Side-chain preferences of a minibinder against an Rrf2 family protein

The target is an Rrf2 family protein from the Terrabacteria group.

Target sequence: MQISSRFTIAIHTLTCISIFQGEHKVTSEFLARSVNVNPVIIRKVLGQLKNADLVQVQRGSGGATLARPLAEMTLLDVFNAVESIENQQLFSFHDQPNPDCPVGRNIHQVLDNRLEEIQKAMEVKMKSMTLEDILDDTKALIEKSQ

Starting binder sequence: DPNLTADERADQVVFAIEDAEKSGELTPADVRRLFRAKARELQAKAASEGLTEFERQLLAFIEYELSQ

The predicted pose of the binder on its target:
Amino acid sequence: MQISSRFTIAIHTLTCISIFQGEHKVTSEFLARSVNVNPVIIRKVLGQLKNADLVQVQRGSGGATLARPLAEMTLLDVFNAVESIENQQLFSFHDQPNPDCPVGRNIHQVLDNRLEEIQKAMEVKMKSMTLEDILDDTKALIEKSQ
Amino acid sequence: DPNLTADERADQVVFAIEDAEKSGELTPADVRRLFRAKARELQAKAASEGLTEFERQLLAFIEYELSQ
């Protein structure tokens, strides 16, 4: 099972907003052309980013802008904004291990802490990575191709 | 706003509903109820006379949300 593509779509979206918000009205359709997805998906992602206070939409003028600098946004912030994980747990445990089996009745006690440690390691790593780093790398690549 | 494209109008409506939900003015159940009612209205209009581009985009979003 993969983490949904909404995570990478959100990062792509934020990068586009940062680069283009001073020159273009960055709408769902504008972003959908760059990302190459249906505008419906972009509207969903923008709504999630807006609810997390990562973007804002200006009334009257339209278009999306950043709500805060990308240096203040981590990959964990974006992940939490757009991924709907049940009970904030990355791994889903299979339902109702059979308590009449010695393995089934003990498997939660064996695995639960290990899964928690793995998730925490992922979250720590994502928290160490900022959207500013992604923007800087993107701009460097754009400059090389010009 | 009279100068907004259909896409911009759809964005404005969607984000206004999300603002109302975030503020507590609408509950998630209220939003789903409003979406079901609006979907029925727009679907009936589509069958009888067709939709404007704005209405088509709004319906597409509502149908996506109701499928979640």

All structures and outcomes here are predictions, and none has been tested by experiment.

The first candidate changes binder Asp1 to Gly and Phe61 to Val. Asp1, in a loop, only grazes target Gly60, while Phe61, on helix 3, rests against target Arg43. The pair is expected to hurt, and the starting design remains the current lead. The variant cannot be placed reliably on the target. Lost packing at position 61 is a plausible cause, but the edits are not tested separately.

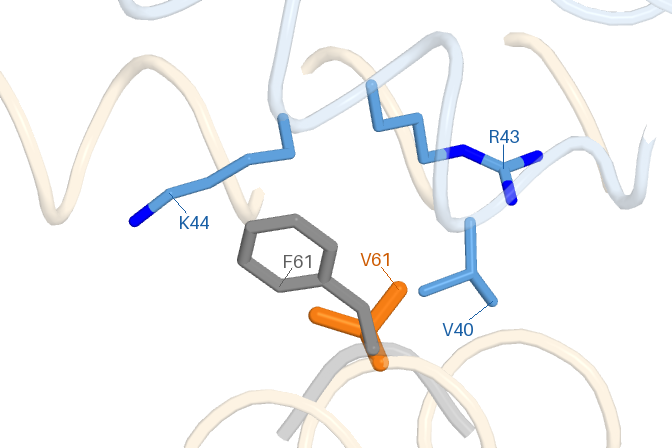
Binder Phe61 (gray) to Val (orange), with target Val40, Arg43 and Lys44 in blue. Only one of the repeated predictions is pictured each time, with dashes for its possible hydrogen bonds; a bond that most other predictions lack is treated as absent in the text.

The next edit is Glu65 to Asp on binder helix 3, where the glutamate lies against target Lys44 and forms a salt bridge with it. This candidate comes out ahead in the prediction and becomes the current lead. Aspartate keeps the bridge, while binder Val14 gains contact with target Arg43 and binder Gln68 hydrogen bonds to target Arg6. The shorter acid may let the binder settle closer.

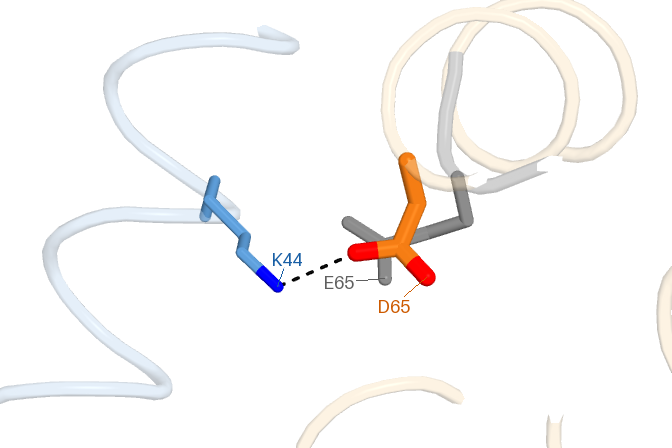
Binder Glu65 to Asp, beside target Lys44.

Binder Asp1 to Glu is then paired with Asp7 to Asn. Asp1 has no lasting contact. Asp7, on helix 1, forms a salt bridge with target Arg43 and a hydrogen bond to the backbone of target Glu29, close to that residue's negative charge. The candidate is expected to be a weaker binder and is dropped. Glu1 remains unengaged, Asn7 trades the bridge for hydrogen bonds to Arg43, and binder Gln57 loses its bond to that arginine. The forfeited contacts may outweigh any relief of charge repulsion.

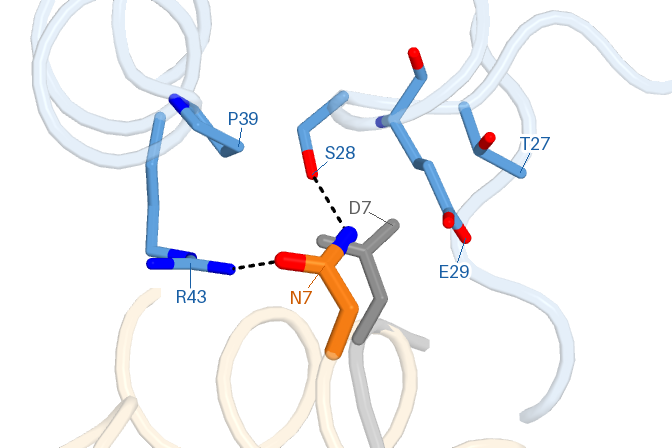
Binder Asp7 to Asn, among target Thr27, Glu29 and Arg43.

Further along helix 1, binder Glu18 to Ala trims a side chain that lies over target Gly47. The result is superior by the score, and Ala18 is carried forward. Alanine nestles against target Gly47, Lys50 and Asn51, with a backbone hydrogen bond to Asn51. A methyl group probably suits this close approach of two helices better than a long, charged side chain.

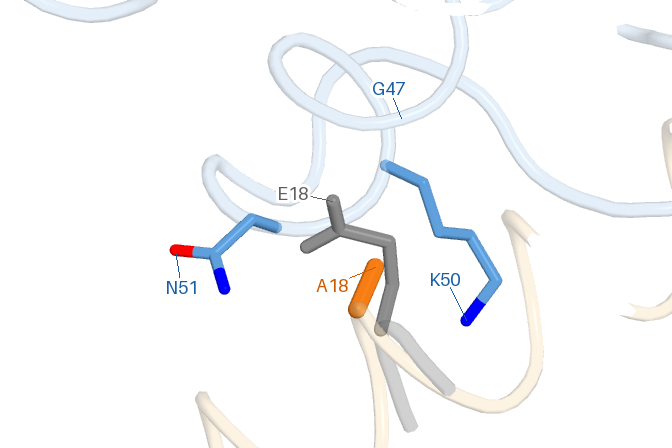
Binder Glu18 to Ala, facing target Gly47, Lys50 and Asn51.

Binder Asp19 to Asn neutralizes the salt bridge partner of target Lys50. Predicted binding is essentially unchanged, and the current lead keeps Asp19. The amide hydrogen bonds to the same lysine, which suggests that a neutral polar partner is enough here.

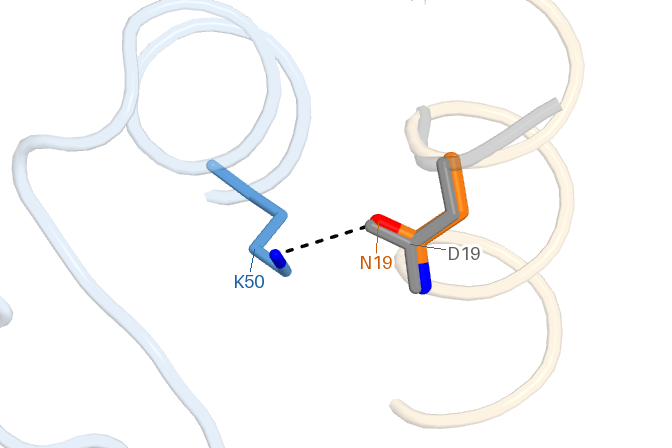
Binder Asp19 to Asn, beside target Lys50.

Binder Ala10 to Val enlarges a helix 1 residue that sits against target Arg43. The edit is expected to hurt severely and is not kept. No dependable bound arrangement emerges. There may be no room for a branched side chain so near the arginine.

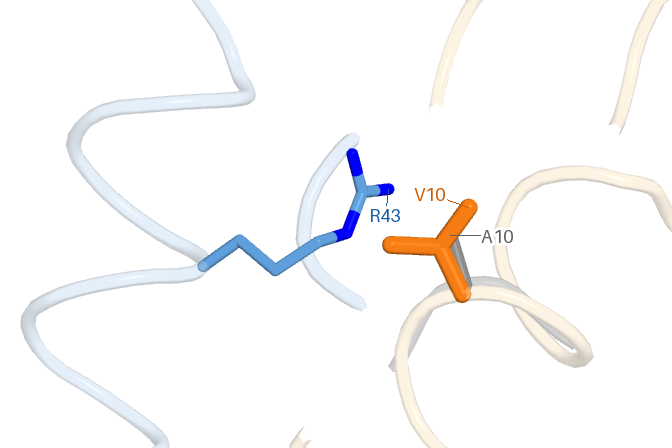
Binder Ala10 to Val near target Arg43, overlaid on the earlier design's pose.

Binder Ala18 to Tyr puts an aromatic ring where alanine meets target Gly47, Lys50 and Asn51. This candidate comes out far behind in the prediction, so alanine stays. Tyrosine still touches Gly47 and hydrogen bonds to target Lys44, but gives up Lys50 and Asn51, and binder Asp7 loses a bond to target Thr27. Its bulk probably spoils the close fit between the helices.

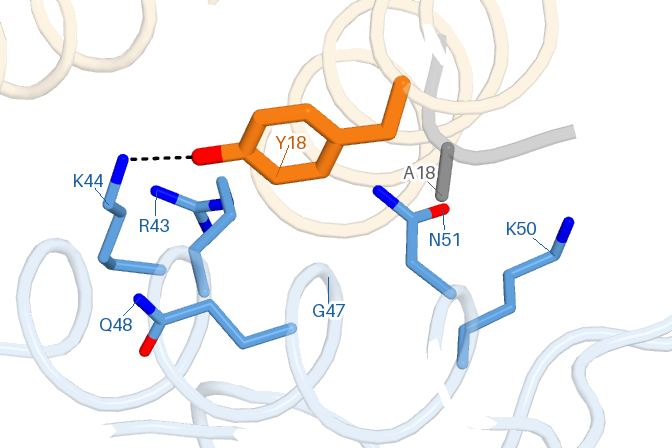
Binder Ala18 to Tyr, with target Lys44, Gly47, Lys50 and Asn51.

Binder Asp7 to Glu lengthens the acid that contacts target Thr27, Glu29 and Arg43. A much weaker binder is expected, and the edit is discarded. The binder shifts on the target, with Glu7 forming a salt bridge to target Arg6 and a hydrogen bond to the backbone of target Ser84. Binder Gln57 also releases Arg43. The original site seems unable to accommodate the extra methylene group.

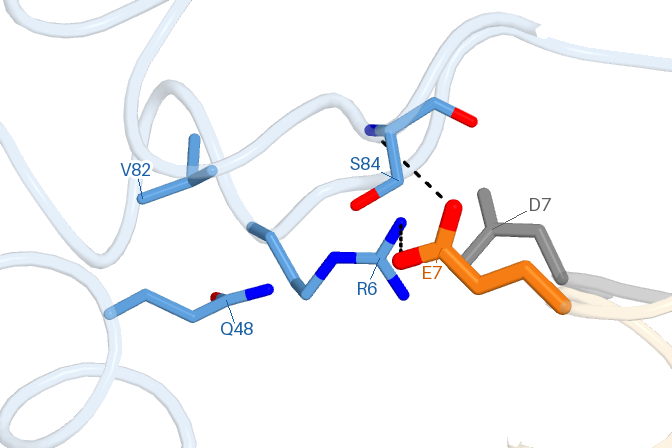
Binder Asp7 to Glu near target Arg6 and Ser84, with the earlier binder overlaid on the new pose.

On helix 3, binder Tyr64 to Ile replaces a ring that covers target Val40, Ile41 and Lys44. By the score the variant is greatly inferior, and Tyr64 is retained. The modelled complex is too uncertain to assign contacts. Isoleucine is hydrophobic, but it presumably lacks the reach and flat surface needed to span this patch.

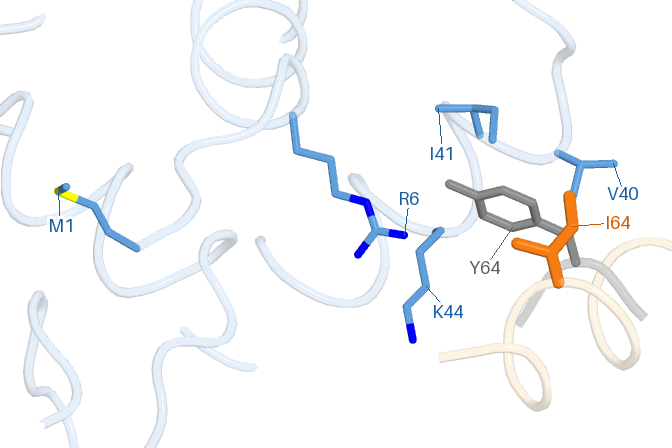
Binder Tyr64 to Ile, with target Val40, Ile41 and Lys44.

The next candidate combines binder Asp7 to Ser with Glu21 to Met. Asp7 bonds to target Thr27 and Arg43 while sitting against the like-charged target Glu29, and Glu21 merely brushes target Asn51. Together the edits are expected to help, and both enter the current lead. Ser7 hydrogen bonds to Glu29 and Arg43, whereas Met21 stays peripheral. Binder Glu8 gains contact with Thr27, and binder Gln12 bonds to the backbone of target Gly62. A small, neutral residue may ease both crowding and repulsion at Glu29, although neither edit can be credited alone.

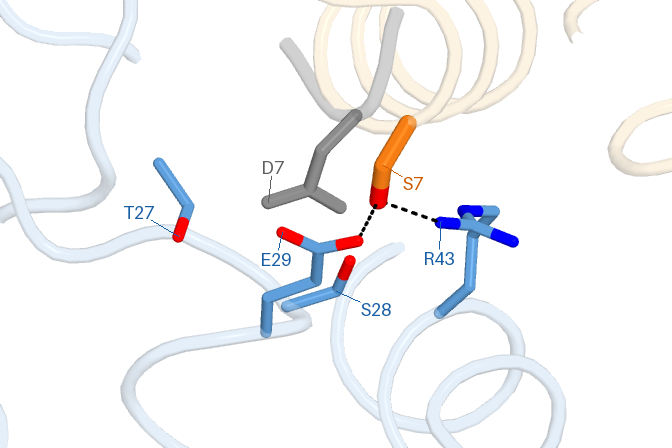
Binder Asp7 to Ser, among target Thr27, Ser28, Glu29 and Arg43.

Binder Ser7 to Gly removes the side chain that bonds to target Glu29 and Arg43. The two designs come out about level in the prediction, and serine stays. Glycine preserves the backbone hydrogen bond to Arg43, while binder Gln57 bonds to Glu29 and binder Glu8 leans on target Lys25. Being small and uncharged appears to matter more here than carrying a hydroxyl.

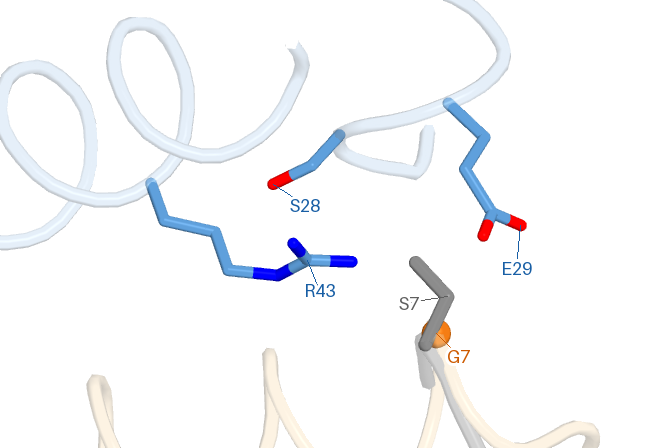
Binder Ser7 to Gly, with target Ser28, Glu29 and Arg43.

Binder Ala10 to Trp and Gln12 to Thr are made together. Ala10 touches target Arg43, and Gln12 reaches the backbone of target Gly62. The candidate falls far behind in the prediction and is set aside. Its position on the target is unresolved. Crowding by tryptophan would agree with the valine result at position 10, though shortening Gln12 may also contribute.

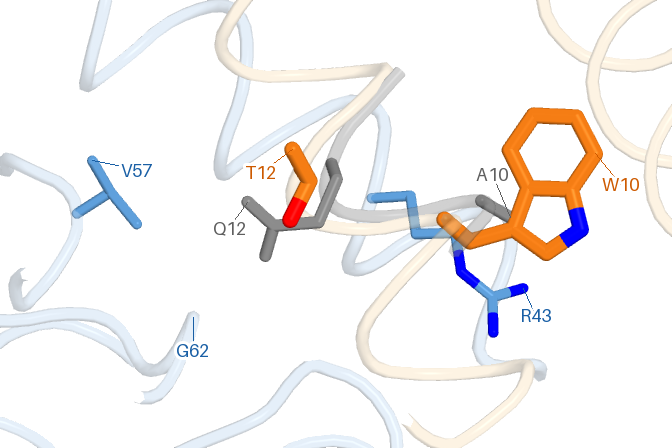
Binder Ala10 to Trp and Gln12 to Thr, with target Arg43, Val57 and Gly62.

Binder Glu8 to Tyr alters a helix 1 residue that forms a salt bridge with target Lys25 and rests on target Thr27. This is expected to hurt greatly, so the current lead stands. No trustworthy binding mode is found. The cause could be the lost charge pair, the bulk of the ring against the target loop, or both.

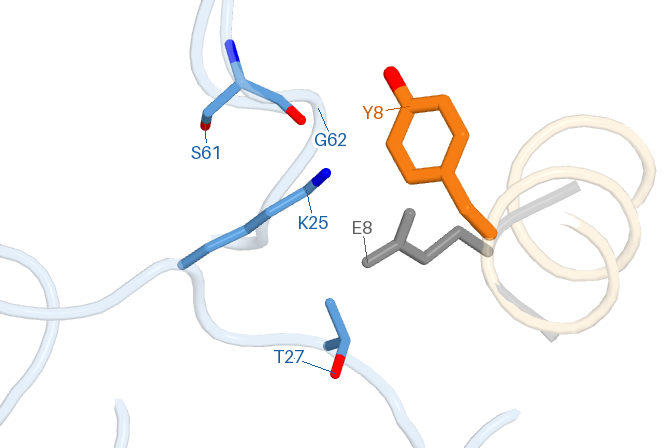
Binder Glu8 to Tyr near target Lys25 and Thr27, overlaid on the earlier design's pose.

Another candidate joins binder Glu8 to Ala with Ala60 to Glu. Glu8 engages target Lys25 and Thr27, while Ala60, on helix 3, scarcely reaches target Val40. The combination is far inferior by the score and is not adopted. The binder moves, leaving Ala8 without a stable partner and Glu60 bonded to target Asn38. Binder Ser7 loses its backbone bond to target Arg43, and binder Gln12 its bond to target Gly62. Either removing one acid or adding the other could drive the shift.

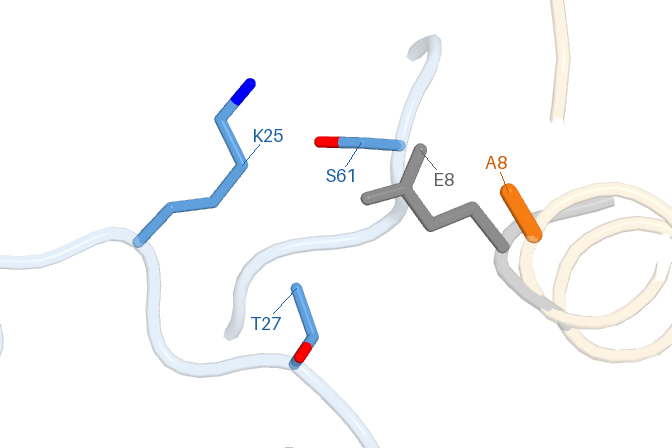
Binder Glu8 to Ala, with target Lys25, Thr27 and Ser61.

Binder Ala60 to Gly deletes the methyl group that skims target Val40. The edit is expected to make little difference, and alanine is kept. Glycine is similarly marginal to the interface, and binder Glu8 adds packing against target Lys25. The methyl group probably contributes little.

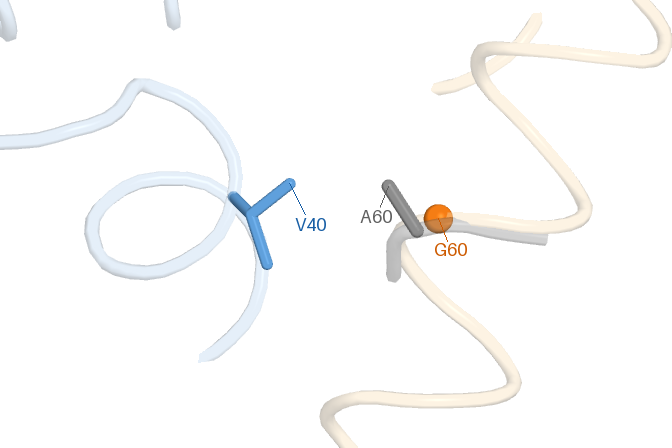
Binder Ala60 to Gly, near target Val40.

Binder Asp11 to Thr replaces a helix 1 acid that hydrogen bonds to both the backbone and side chain of target Ser28 and forms a salt bridge with target Arg43. The variant is expected to be a far weaker binder, so Asp11 remains. It has no well-defined placement on the target. A single neutral hydroxyl probably cannot link both partners as the carboxylate does.

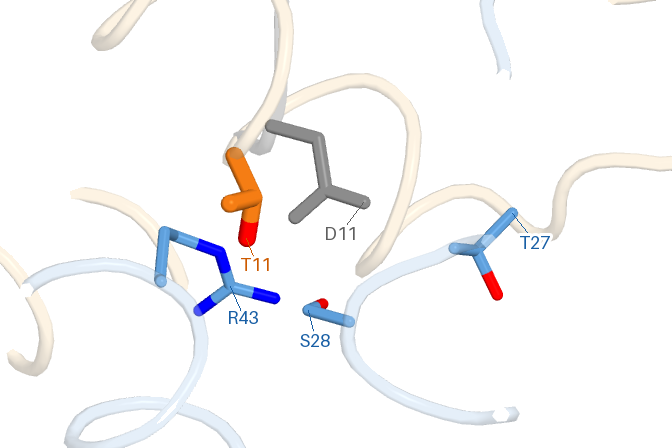
Binder Asp11 to Thr near target Ser28 and Arg43, overlaid on the earlier design's pose.

Binder Glu8 to Leu is next paired with Tyr64 to Gln. Glu8 contacts target Lys25 and Thr27, and Tyr64 spans target Val40, Ile41 and Lys44. The prediction puts this candidate far behind, and neither edit is kept. New contacts cannot be read with confidence. The salt bridge and the aromatic packing may both be missed, since earlier single edits at each position also fare poorly.

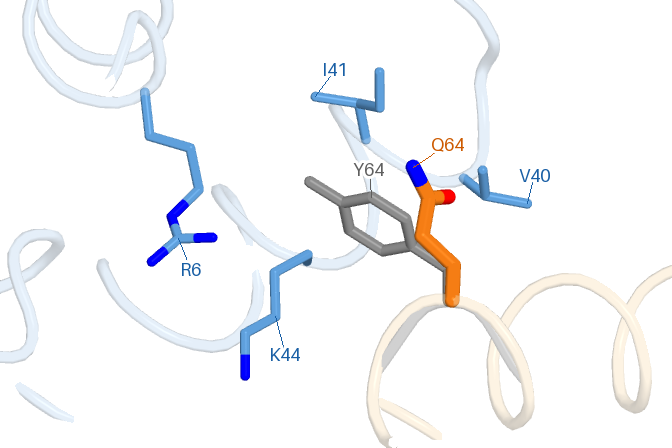
Binder Tyr64 to Gln near target Val40, Ile41 and Lys44, overlaid on the earlier design's pose.

Binder Lys22 to Arg accompanies Phe61 to Leu. Lys22, on helix 1, forms a salt bridge with target Asp53, touches target Asn51 and lies near the like charge of target Lys50. Phe61 rests on target Arg43 and Lys44. The candidate is comparable by the score, leaving the current lead unchanged. Arg22 lies against Asn51 and Asp53 and bonds to the Asn51 backbone, while Leu61 only grazes target Val40 and Arg43. The ring may be dispensable, unless the arginine offsets its loss.

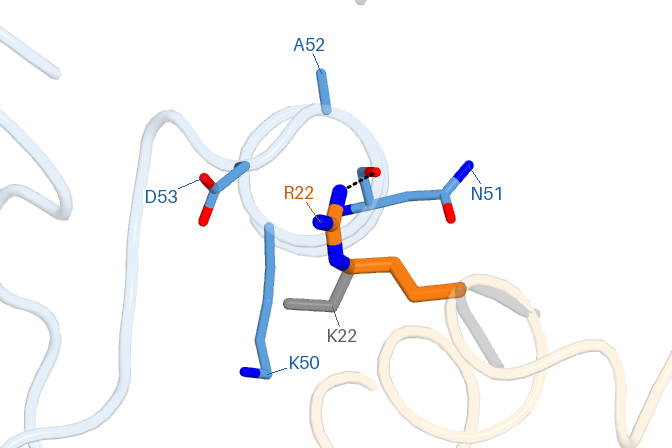
Binder Lys22 to Arg, with target Lys50, Asn51 and Asp53.

Binder Phe15 to Met exchanges the helix 1 ring that sits on target Leu46, Lys50 and Val57. The edit is expected to hurt, and phenylalanine is retained. Methionine reaches the same residues, but binder Gln12 loses its bond to target Gly62 and binder Ala18 its packing against target Asn51. The rigid ring may seat the helix more firmly than a flexible chain does.

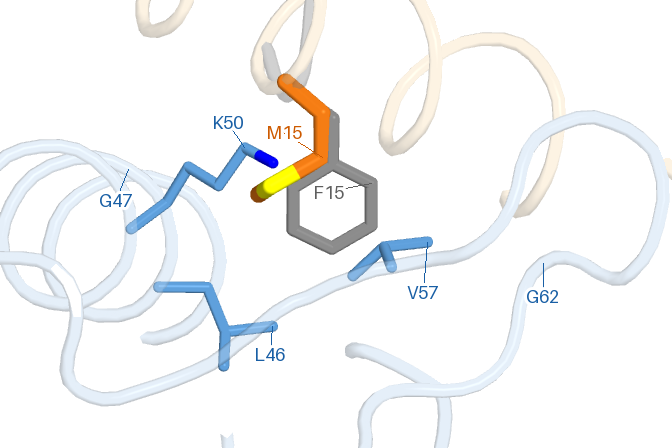
Binder Phe15 to Met, with target Leu46, Lys50 and Val57.

The best design overall carries Asp7 to Ser, Glu18 to Ala, Glu21 to Met and Glu65 to Asp. It comes out far ahead of the start in the prediction, and its interface is modelled with confidence.

Final binder sequence: DPNLTASERADQVVFAIADAMKSGELTPADVRRLFRAKARELQAKAASEGLTEFERQLLAFIEYDLSQ

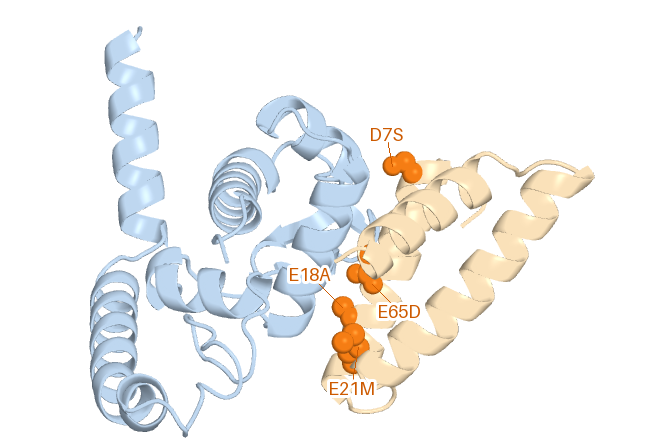
The final complex, with the target pale blue, the binder pale orange and side chains that differ from the start as orange spheres.

The predictions favor a binder that surrounds target Arg43 using helices 1 and 3. On helix 1, they favor acids at binder Glu8, for target Lys25, and binder Asp11, for target Ser28 and Arg43, along with the ring of binder Phe15 over target Leu46, Lys50 and Val57. On helix 3, they favor the aromatic Tyr64 across target Val40, Ile41 and Lys44, with a short acid at position 65 for that lysine.

Small side chains are preferred where the binder comes close: serine or glycine at position 7, beside target Glu29, and alanine at positions 10 and 18. The binder appears to tolerate asparagine at 19, glycine at 60, and arginine at 22 together with leucine at 61. The changes to avoid, according to the predictions, are added bulk at 7, 10 or 18, loss of the acids at 8 or 11, and loss of the rings at 15 or 64.